User: The target is Immunity protein 35.

Target sequence: MVTIQEARSLLEQYFVSHPPAISGELYIAPEWYEDASDFLPVWGAREFLVDGREAFARWDNRVIFIDKQTGEVHEGMRNLHVKKVNAMSQVAAPVN

Starting nanobody, numbered sequentially along the chain: EVQLVESGGGLVQAGGSLRLSCVASGIDLDDYAVAWYRQPPGNERDWVATIIFRLPKYADSVKGRFTVSRDNAKNTLYLQMNSLEPEDTATYYCWDGSAPIWGQGTLVTVSS

Folding the sequences together gives this model.
Amino acid sequence: MVTIQEARSLLEQYFVSHPPAISGELYIAPEWYEDASDFLPVWGAREFLVDGREAFARWDNRVIFIDKQTGEVHEGMRNLHVKKVNAMSQVAAPVN
Amino acid sequence: EVQLVESGGGLVQAGGSLRLSCVASGIDLDDYAVAWYRQPPGNERDWVATIIFRLPKYADSVKGRFTVSRDNAKNTLYLQMNSLEPEDTATYYCWDGSAPIWGQGTLVTVSS
Repeated sequence: MVTIQEARSLLEQYFVSHPPAISGELYIAPEWYEDASDFLPVWGAREFLVDGREAFARWDNRVIFIDKQTGEVHEGMRNLHVKKVNAMSQVAAPVN
Repeated sequence: EVQLVESGGGLVQAGGSLRLSCVASGIDLDDYAVAWYRQPPGNERDWVATIIFRLPKYADSVKGRFTVSRDNAKNTLYLQMNSLEPEDTATYYCWDGSAPIWGQGTLVTVSS
């Protein structure tokens, strides 16, 4: 099983290879979500997630899951996963 | 018609409490990001609080005094404001990340 620390590293590598089209500084929050199969990272612009600047909010209907068994990072459409996301539990990755 | 309507503002003495409500109609509140902002008279709009999925986050100036919450069954975002100070005087705006959408604002005046 992939640990949350490993998942954070895989996500960082994923964003190097697939730079997200966002305004602002890419930020991966320490607070995530999980279920039995996946992690759900919270990510976006630091200007929004830390400082609350609404102009930097993502509204693009994207969600990323990281498979706990394989480490596969995949994107989905947020509106197609509402029930799954609502059932996920909060989890925190250690900062470093 | 899609809109956010804030209510619950008014005049209150310092140290008092108010509860603001924001009701969305024509659209469900965003499942990712909803927030409160405020604009003090003659000043720029400031961030107050956000809910990301279900995780609340707060500006330092309100942390410990304000609580943001949502009730999806009522399609409503709330802001409980305690220990109000004159510096909290502002028009408070609801924000929904889906489009994004702003509410019309509700005025809070805190007298010393």

None of these binders has been made or assayed, so every structure and binding effect is a prediction. How does a mutant with D31S and R54L compare with the starting design?

Advisor: D31S with R54L gives a large predicted loss, and the start remains the reference. In CDR1, D31 forms a salt bridge with target R78. In CDR2, R54 lies against target Y33 and N86 and hydrogen-bonds to the backbone of target V85 and M88. Serine lacks the charge and leucine lacks side-chain donors, so either could explain why no reliable complex is modelled.

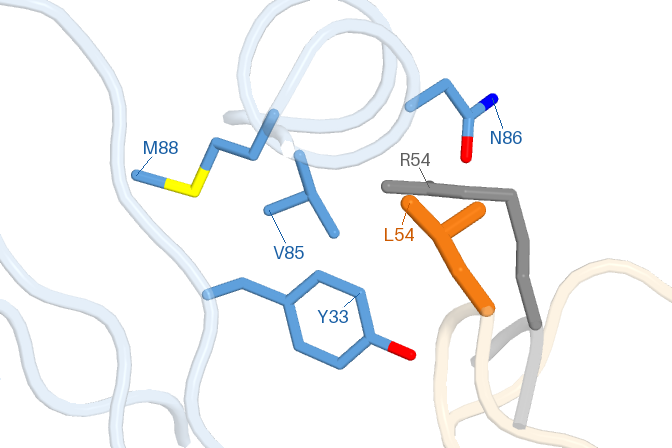
R54L near target Y33, V85, N86 and M88, with the old side chain gray, the new one orange and target residues blue. Throughout, dashed lines are the polar contacts of just the one model drawn; some don't hold up in repeat predictions, and the text doesn't count them.

User: What about I52V and S98A?

Advisor: This pair is predicted to improve binding and becomes the reference. V52 in CDR2 keeps isoleucine's contacts with target F48 and L49, though its backbone hydrogen bond to target Y33 disappears. S98 in CDR3 only grazes target W59, and A98 has no lasting contact. Meanwhile, binder Y32 gains a hydrogen bond to target R58, and binder T50 reaches target F48. The smaller valine may let neighboring residues settle closer, but neither substitution is isolated.

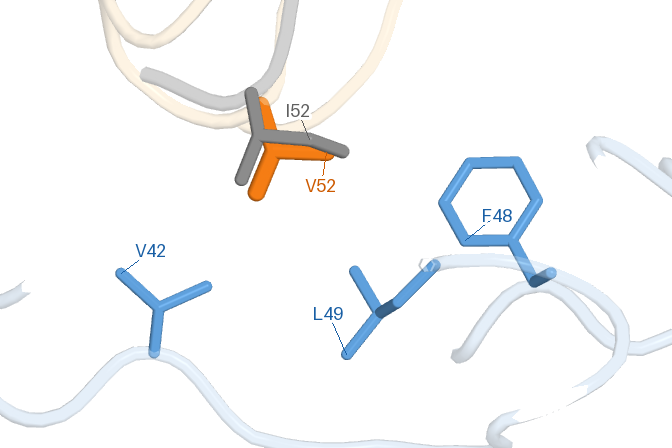
I52V beside target V42, F48 and L49.

User: And A33F with T50Y?

Advisor: A33F with T50Y is predicted to impair binding severely. A33 in CDR1 and T50 in CDR2 are small residues that both touch target F48. The mutant has no dependable docked position, plausibly because there is too little room for one or both new rings.

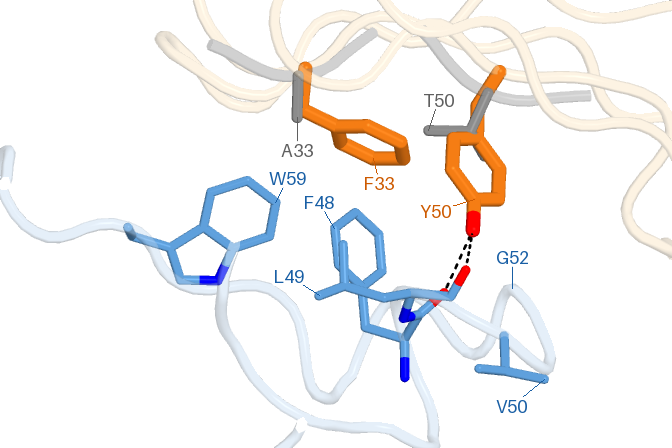
T50Y and A33F around target F48, L49 and W59.

User: How do D31Y and Y32S fare?

Advisor: Together they underperform badly in silico. Y31 trades the salt bridge with target R78 for a backbone hydrogen bond to it and contact with target V82. Y32 hydrogen-bonds to target R58 and the W43 backbone and rests against R78, whereas S32 only brushes R78. Binder F53 picks up target V42, but binder V52 leaves target F48 and L49. The new tyrosine apparently cannot make up for what is lost.

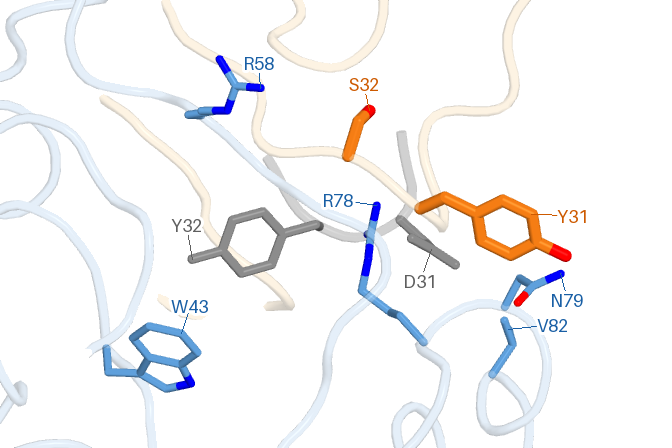
D31Y and Y32S near target W43, R58, R78 and V82.

User: What happens with V52I and K57L?

Advisor: The pair brings a predicted loss. I52 regains its backbone hydrogen bond to target Y33, but the contacts of binder Y32 with target R58 and binder T50 with target F48 vanish. L57 in CDR2 exchanges lysine's salt bridge with target E31 for nonpolar contact with target L49. Either the extra bulk or the missing charge could be responsible.

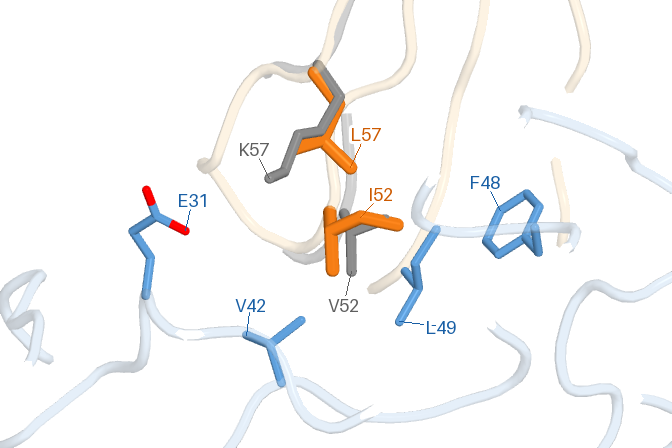
V52I and K57L near target E31, F48 and L49.

User: What does Y32D do alone?

Advisor: Y32D leaves predicted binding about the same, so the reference stays. Aspartate gives up tyrosine's hydrogen bonds to target W43 and R58 but forms a salt bridge with target R78. Binder F53 loses target R78 and gains V42, while binder V52 loses target F48. The new charge pair seems roughly to offset the losses.

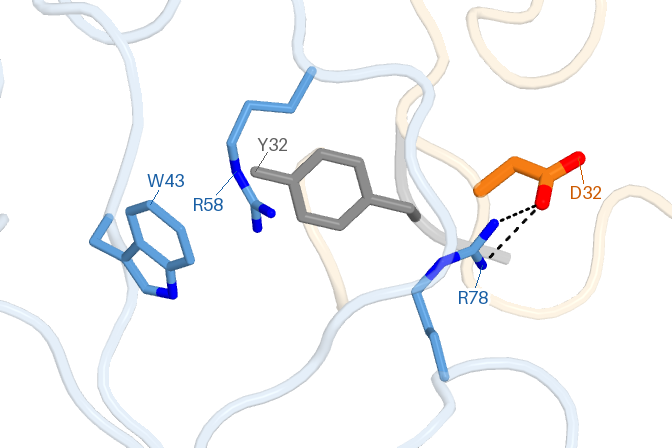
Y32D with target W43, R58 and R78.

User: How about Y32H with F53N?

Advisor: A large predicted loss follows, with no credible bound arrangement. F53 in CDR2 sits among target Y33, L40, R78 and V85, a largely nonpolar setting that probably suits a small amide poorly. Histidine may also fall short of tyrosine's hydrogen-bond partners, so the cause is unresolved.

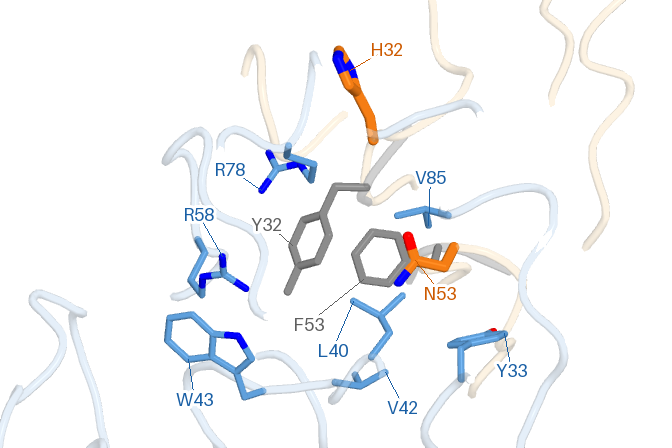
F53N and Y32H overlaid on the reference pose, near target Y33, L40, W43, R78 and V85.

User: And R54N with L55Q?

Advisor: These are predicted to impair binding greatly, and the complex becomes uncertain. Asparagine is probably too short for arginine's hydrogen bonds to target V85 and M88. L55, also in CDR2, leans on target E31 and makes a backbone hydrogen bond to target Y33. Both substitutions could unsettle this stretch of loop.

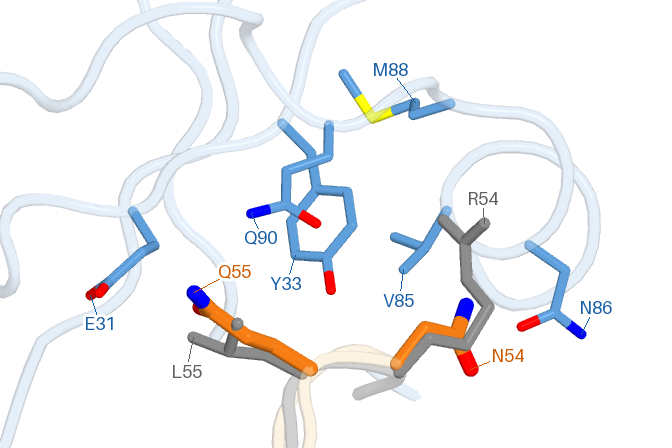
R54N and L55Q overlaid on the reference pose, near target E31, Y33, V85 and M88.

User: What is the effect of F53L?

Advisor: F53L underperforms by a wide margin in silico. Leucine still touches target L40 and R78 but no longer reaches Y33 or V85. Being hydrophobic seems insufficient here, and the site may need the broad, flat surface of a ring.

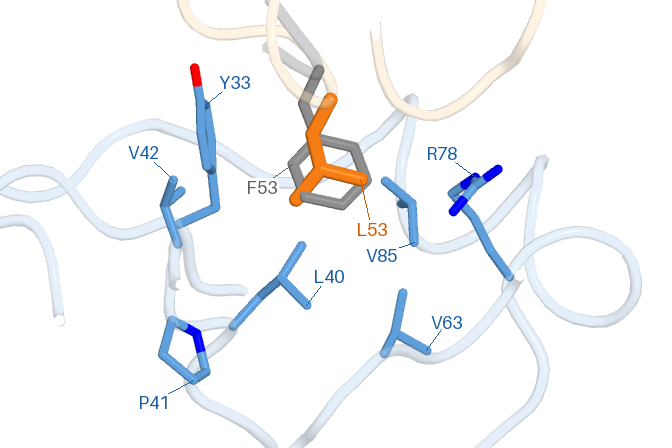
F53L among target Y33, L40, R78 and V85.

User: What about V52W?

Advisor: V52W causes a large predicted loss. Valine fits against target F48 and L49, whereas the tryptophan mutant cannot be placed with confidence. The indole is likely too bulky for a spot that accommodates valine or isoleucine.

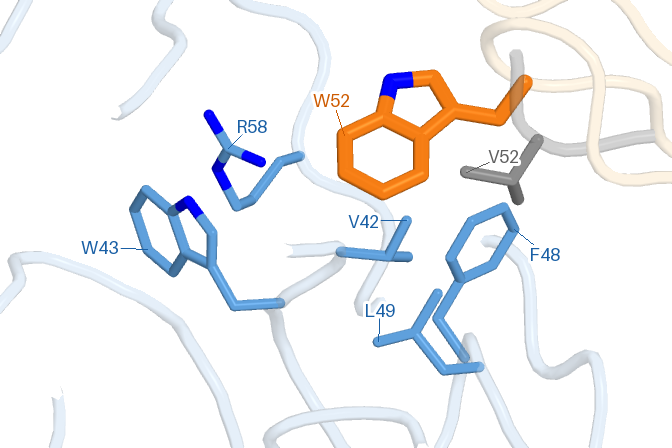
V52W near target V42, W43, F48 and L49.

User: How does Y32E compare?

Advisor: Y32E is predicted to impair binding. Glutamate forms salt bridges with target R58 and R78 and keeps the packing against R78, but the hydrogen bond to the target W43 backbone goes, as does binder V52's contact with target F48. The contacts do not explain why it trails aspartate, and they show that added salt bridges need not bring a predicted gain.

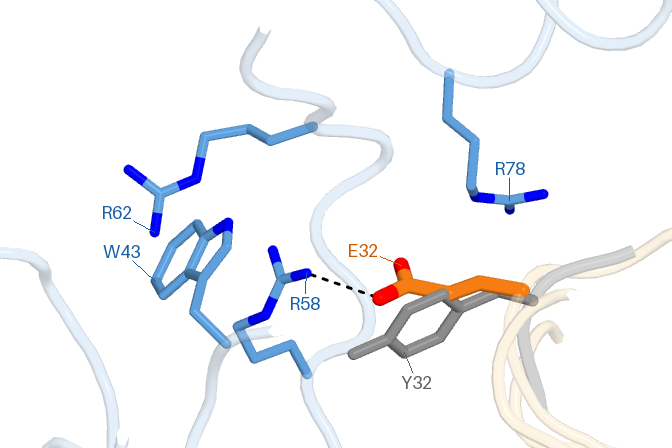
Y32E with target W43, R58 and R78.

User: And L55N?

Advisor: The predicted loss with L55N is large, and no trustworthy pose emerges. Leucine's hydrogen bond to target Y33 uses its backbone, which asparagine could also offer. That suggests the side chain matters, perhaps by covering the nonpolar stem of target E31 and holding the loop in place.

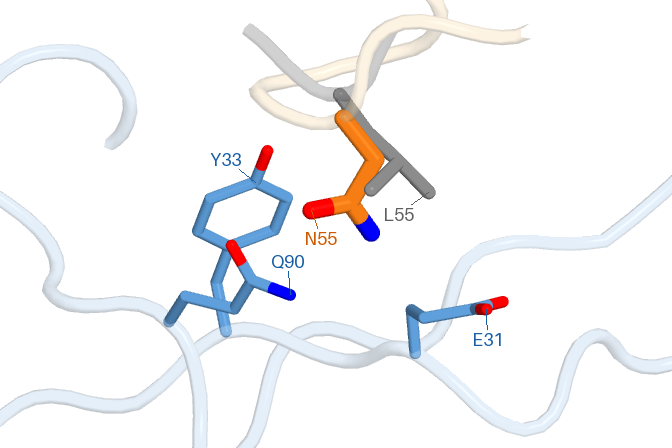
L55N overlaid on the reference pose, near target E31, Y33 and Q90.

User: What do F53N and R54I do together?

Advisor: They fall far below the reference in silico, without a well-defined complex. The mutant removes both the ring beside target L40 and V85 and the arginine that bonds to the target backbone at V85 and M88. Either loss could be enough.

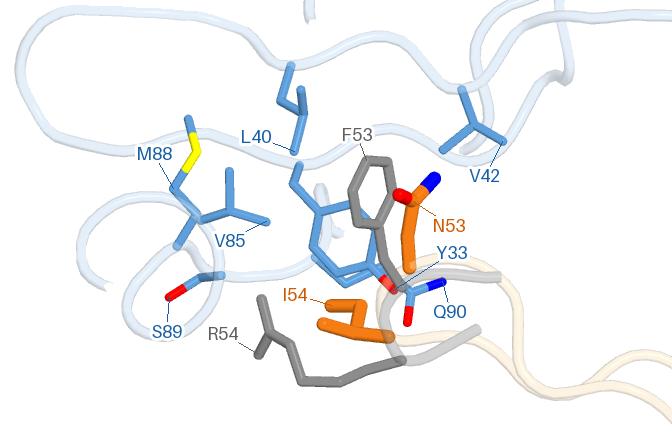
R54I and F53N overlaid on the reference pose, near target Y33, L40, V85 and M88.

User: How does L55S fare?

Advisor: L55S is predicted to impair binding sharply, leaving the docking uncertain. Serine is small and polar, so it presumably cannot replace leucine's packing against target E31.

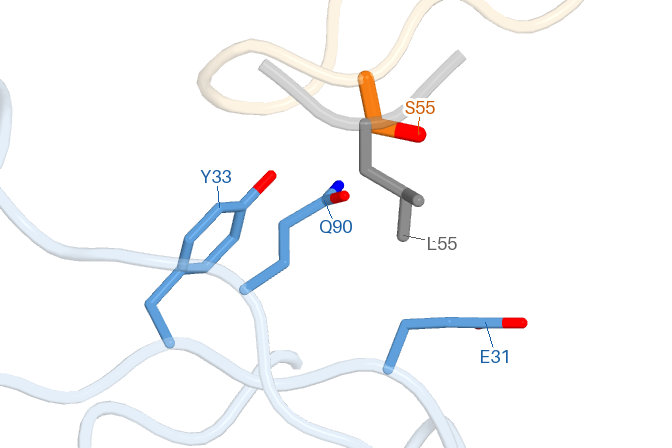
L55S beside target E31, Y33 and Q90.

User: And L55V?

Advisor: L55V also gives a large predicted loss and no reliable pose. Valine is nonpolar, but it is shorter and branches next to the backbone. Taken with asparagine and serine, this suggests that leucine's length and shape matter beside target E31 and Y33.

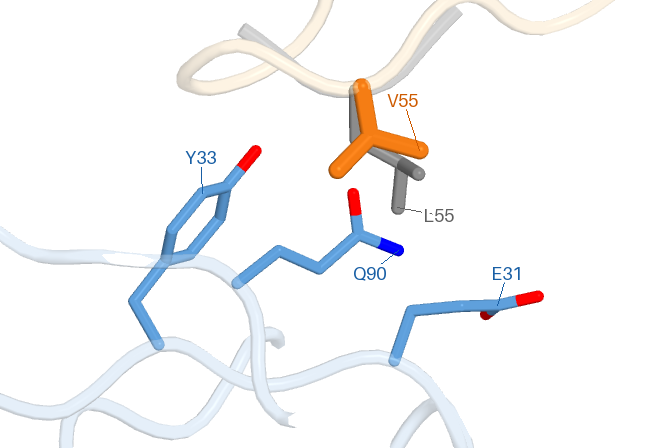
L55V overlaid on the reference pose, near target E31, Y33 and Q90.

User: What about A33S with K57R?

Advisor: This mutant underperforms heavily in silico. S33 still touches target F48, and R57 keeps the salt bridge with target E31. The only contact lost is between binder V52 and target F48, which hardly explains so large a drop. A hydroxyl beside target F48 may be unfavorable, but the two substitutions cannot be separated.

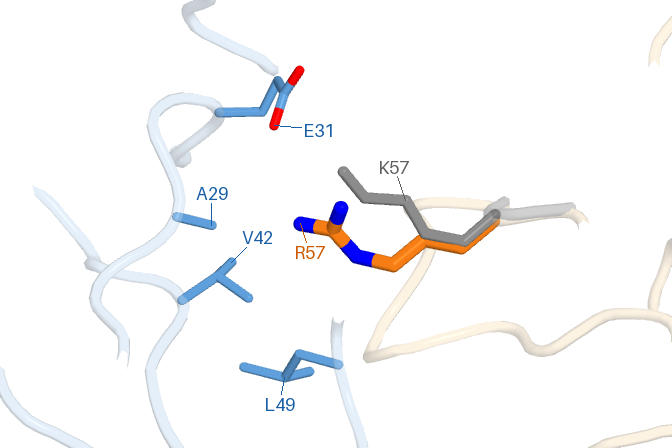
K57R near target E31, V42 and L49.

User: What does F53W do?

Advisor: F53W outperforms the reference in silico and replaces it, carrying I52V and S98A along. Tryptophan keeps the contacts with target R78 and V85 but loses those with Y33 and L40, so contacts alone do not explain the predicted gain. Its larger ring may cover the arginine and valine more fully, consistent with the poor showing of leucine and the asparagine mutants.

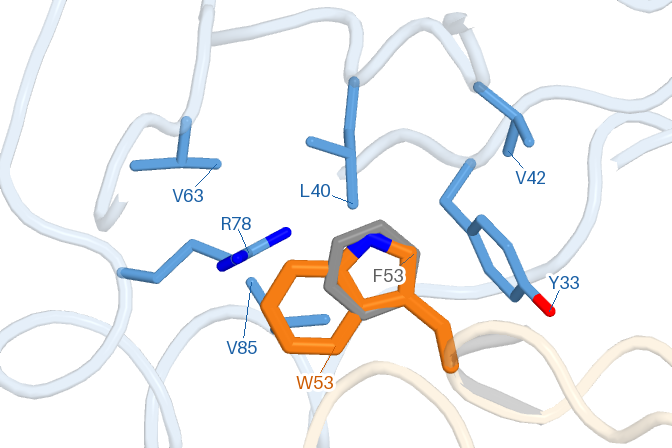
F53W among target Y33, L40, R78 and V85.

User: How about R54M?

Advisor: R54M produces a large predicted loss, with no convincing bound model. Methionine is long and flexible enough to mimic arginine's stem against target Y33 and N86, but its side chain cannot donate hydrogen bonds to the target backbone at V85 and M88. This single substitution points to the guanidinium group as important, which fits the leucine, asparagine and isoleucine mutants too.

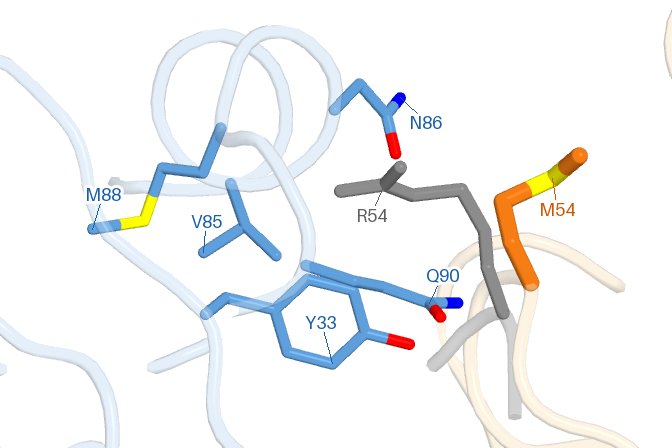
R54M overlaid on the reference pose, near target Y33, V85, N86 and M88.

User: And Y32R with R54Y?

Advisor: The combination is predicted to impair binding severely, and its placement is unreliable. R32 would bring a positive charge close to target R58 and R78, while Y54 probably cannot reproduce arginine's hydrogen bonds to the target backbone. Either could account for the result.

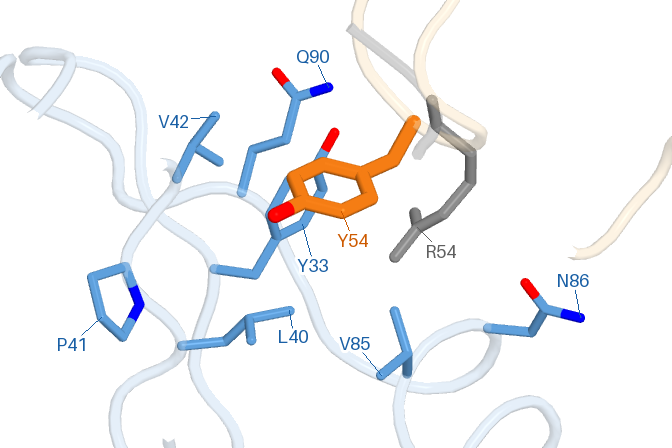
R54Y overlaid on the reference pose, near target Y33, V85 and N86.

User: Which design comes out best overall?

Advisor: The design with I52V, F53W and S98A, which outperforms the start in silico and has a confidently modelled interface.

Final sequence: EVQLVESGGGLVQAGGSLRLSCVASGIDLDDYAVAWYRQPPGNERDWVATIVWRLPKYADSVKGRFTVSRDNAKNTLYLQMNSLEPEDTATYYCWDGAAPIWGQGTLVTVSS

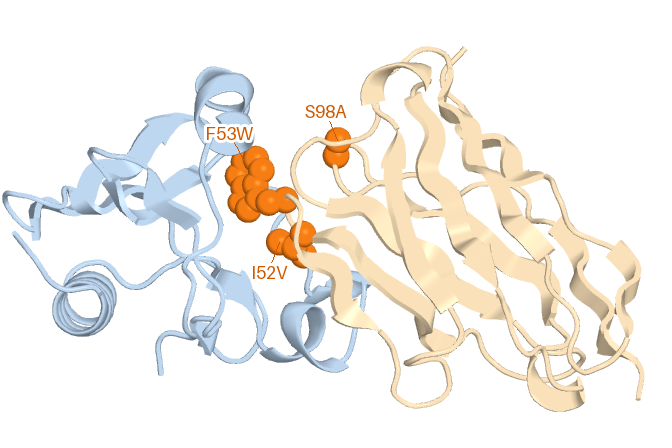
The whole final complex, with the target pale blue, the binder pale orange and side chains that differ from the start as orange spheres.

User: What does this target want from a binder?

Advisor: The predictions favor a closely fitted CDR2. That means a large aromatic at 53, preferably tryptophan, against target R78 and V85; arginine at 54 to hydrogen-bond to the target backbone at V85 and M88; and leucine at 55 beside target E31 and Y33. Lysine at 57 pairs with target E31, though its role is never isolated.

Around target F48 and L49, they favor compact side chains, as in binder A33, T50 and V52. At binder position 32, facing target R58 and R78, tyrosine and aspartate do about equally well, and glutamate less well.

Binder Y37, R45, W47, W95 and W102 complete the modelled interface along target F48 to A57, including a salt bridge from binder R45 to target E54, but no mutant probes them. Binder D31 ends up against target V82, without its initial salt bridge.

The predictions argue against bulky rings near target F48, a smaller residue at binder 53, and replacing binder R54 or L55, even with side chains that look similar.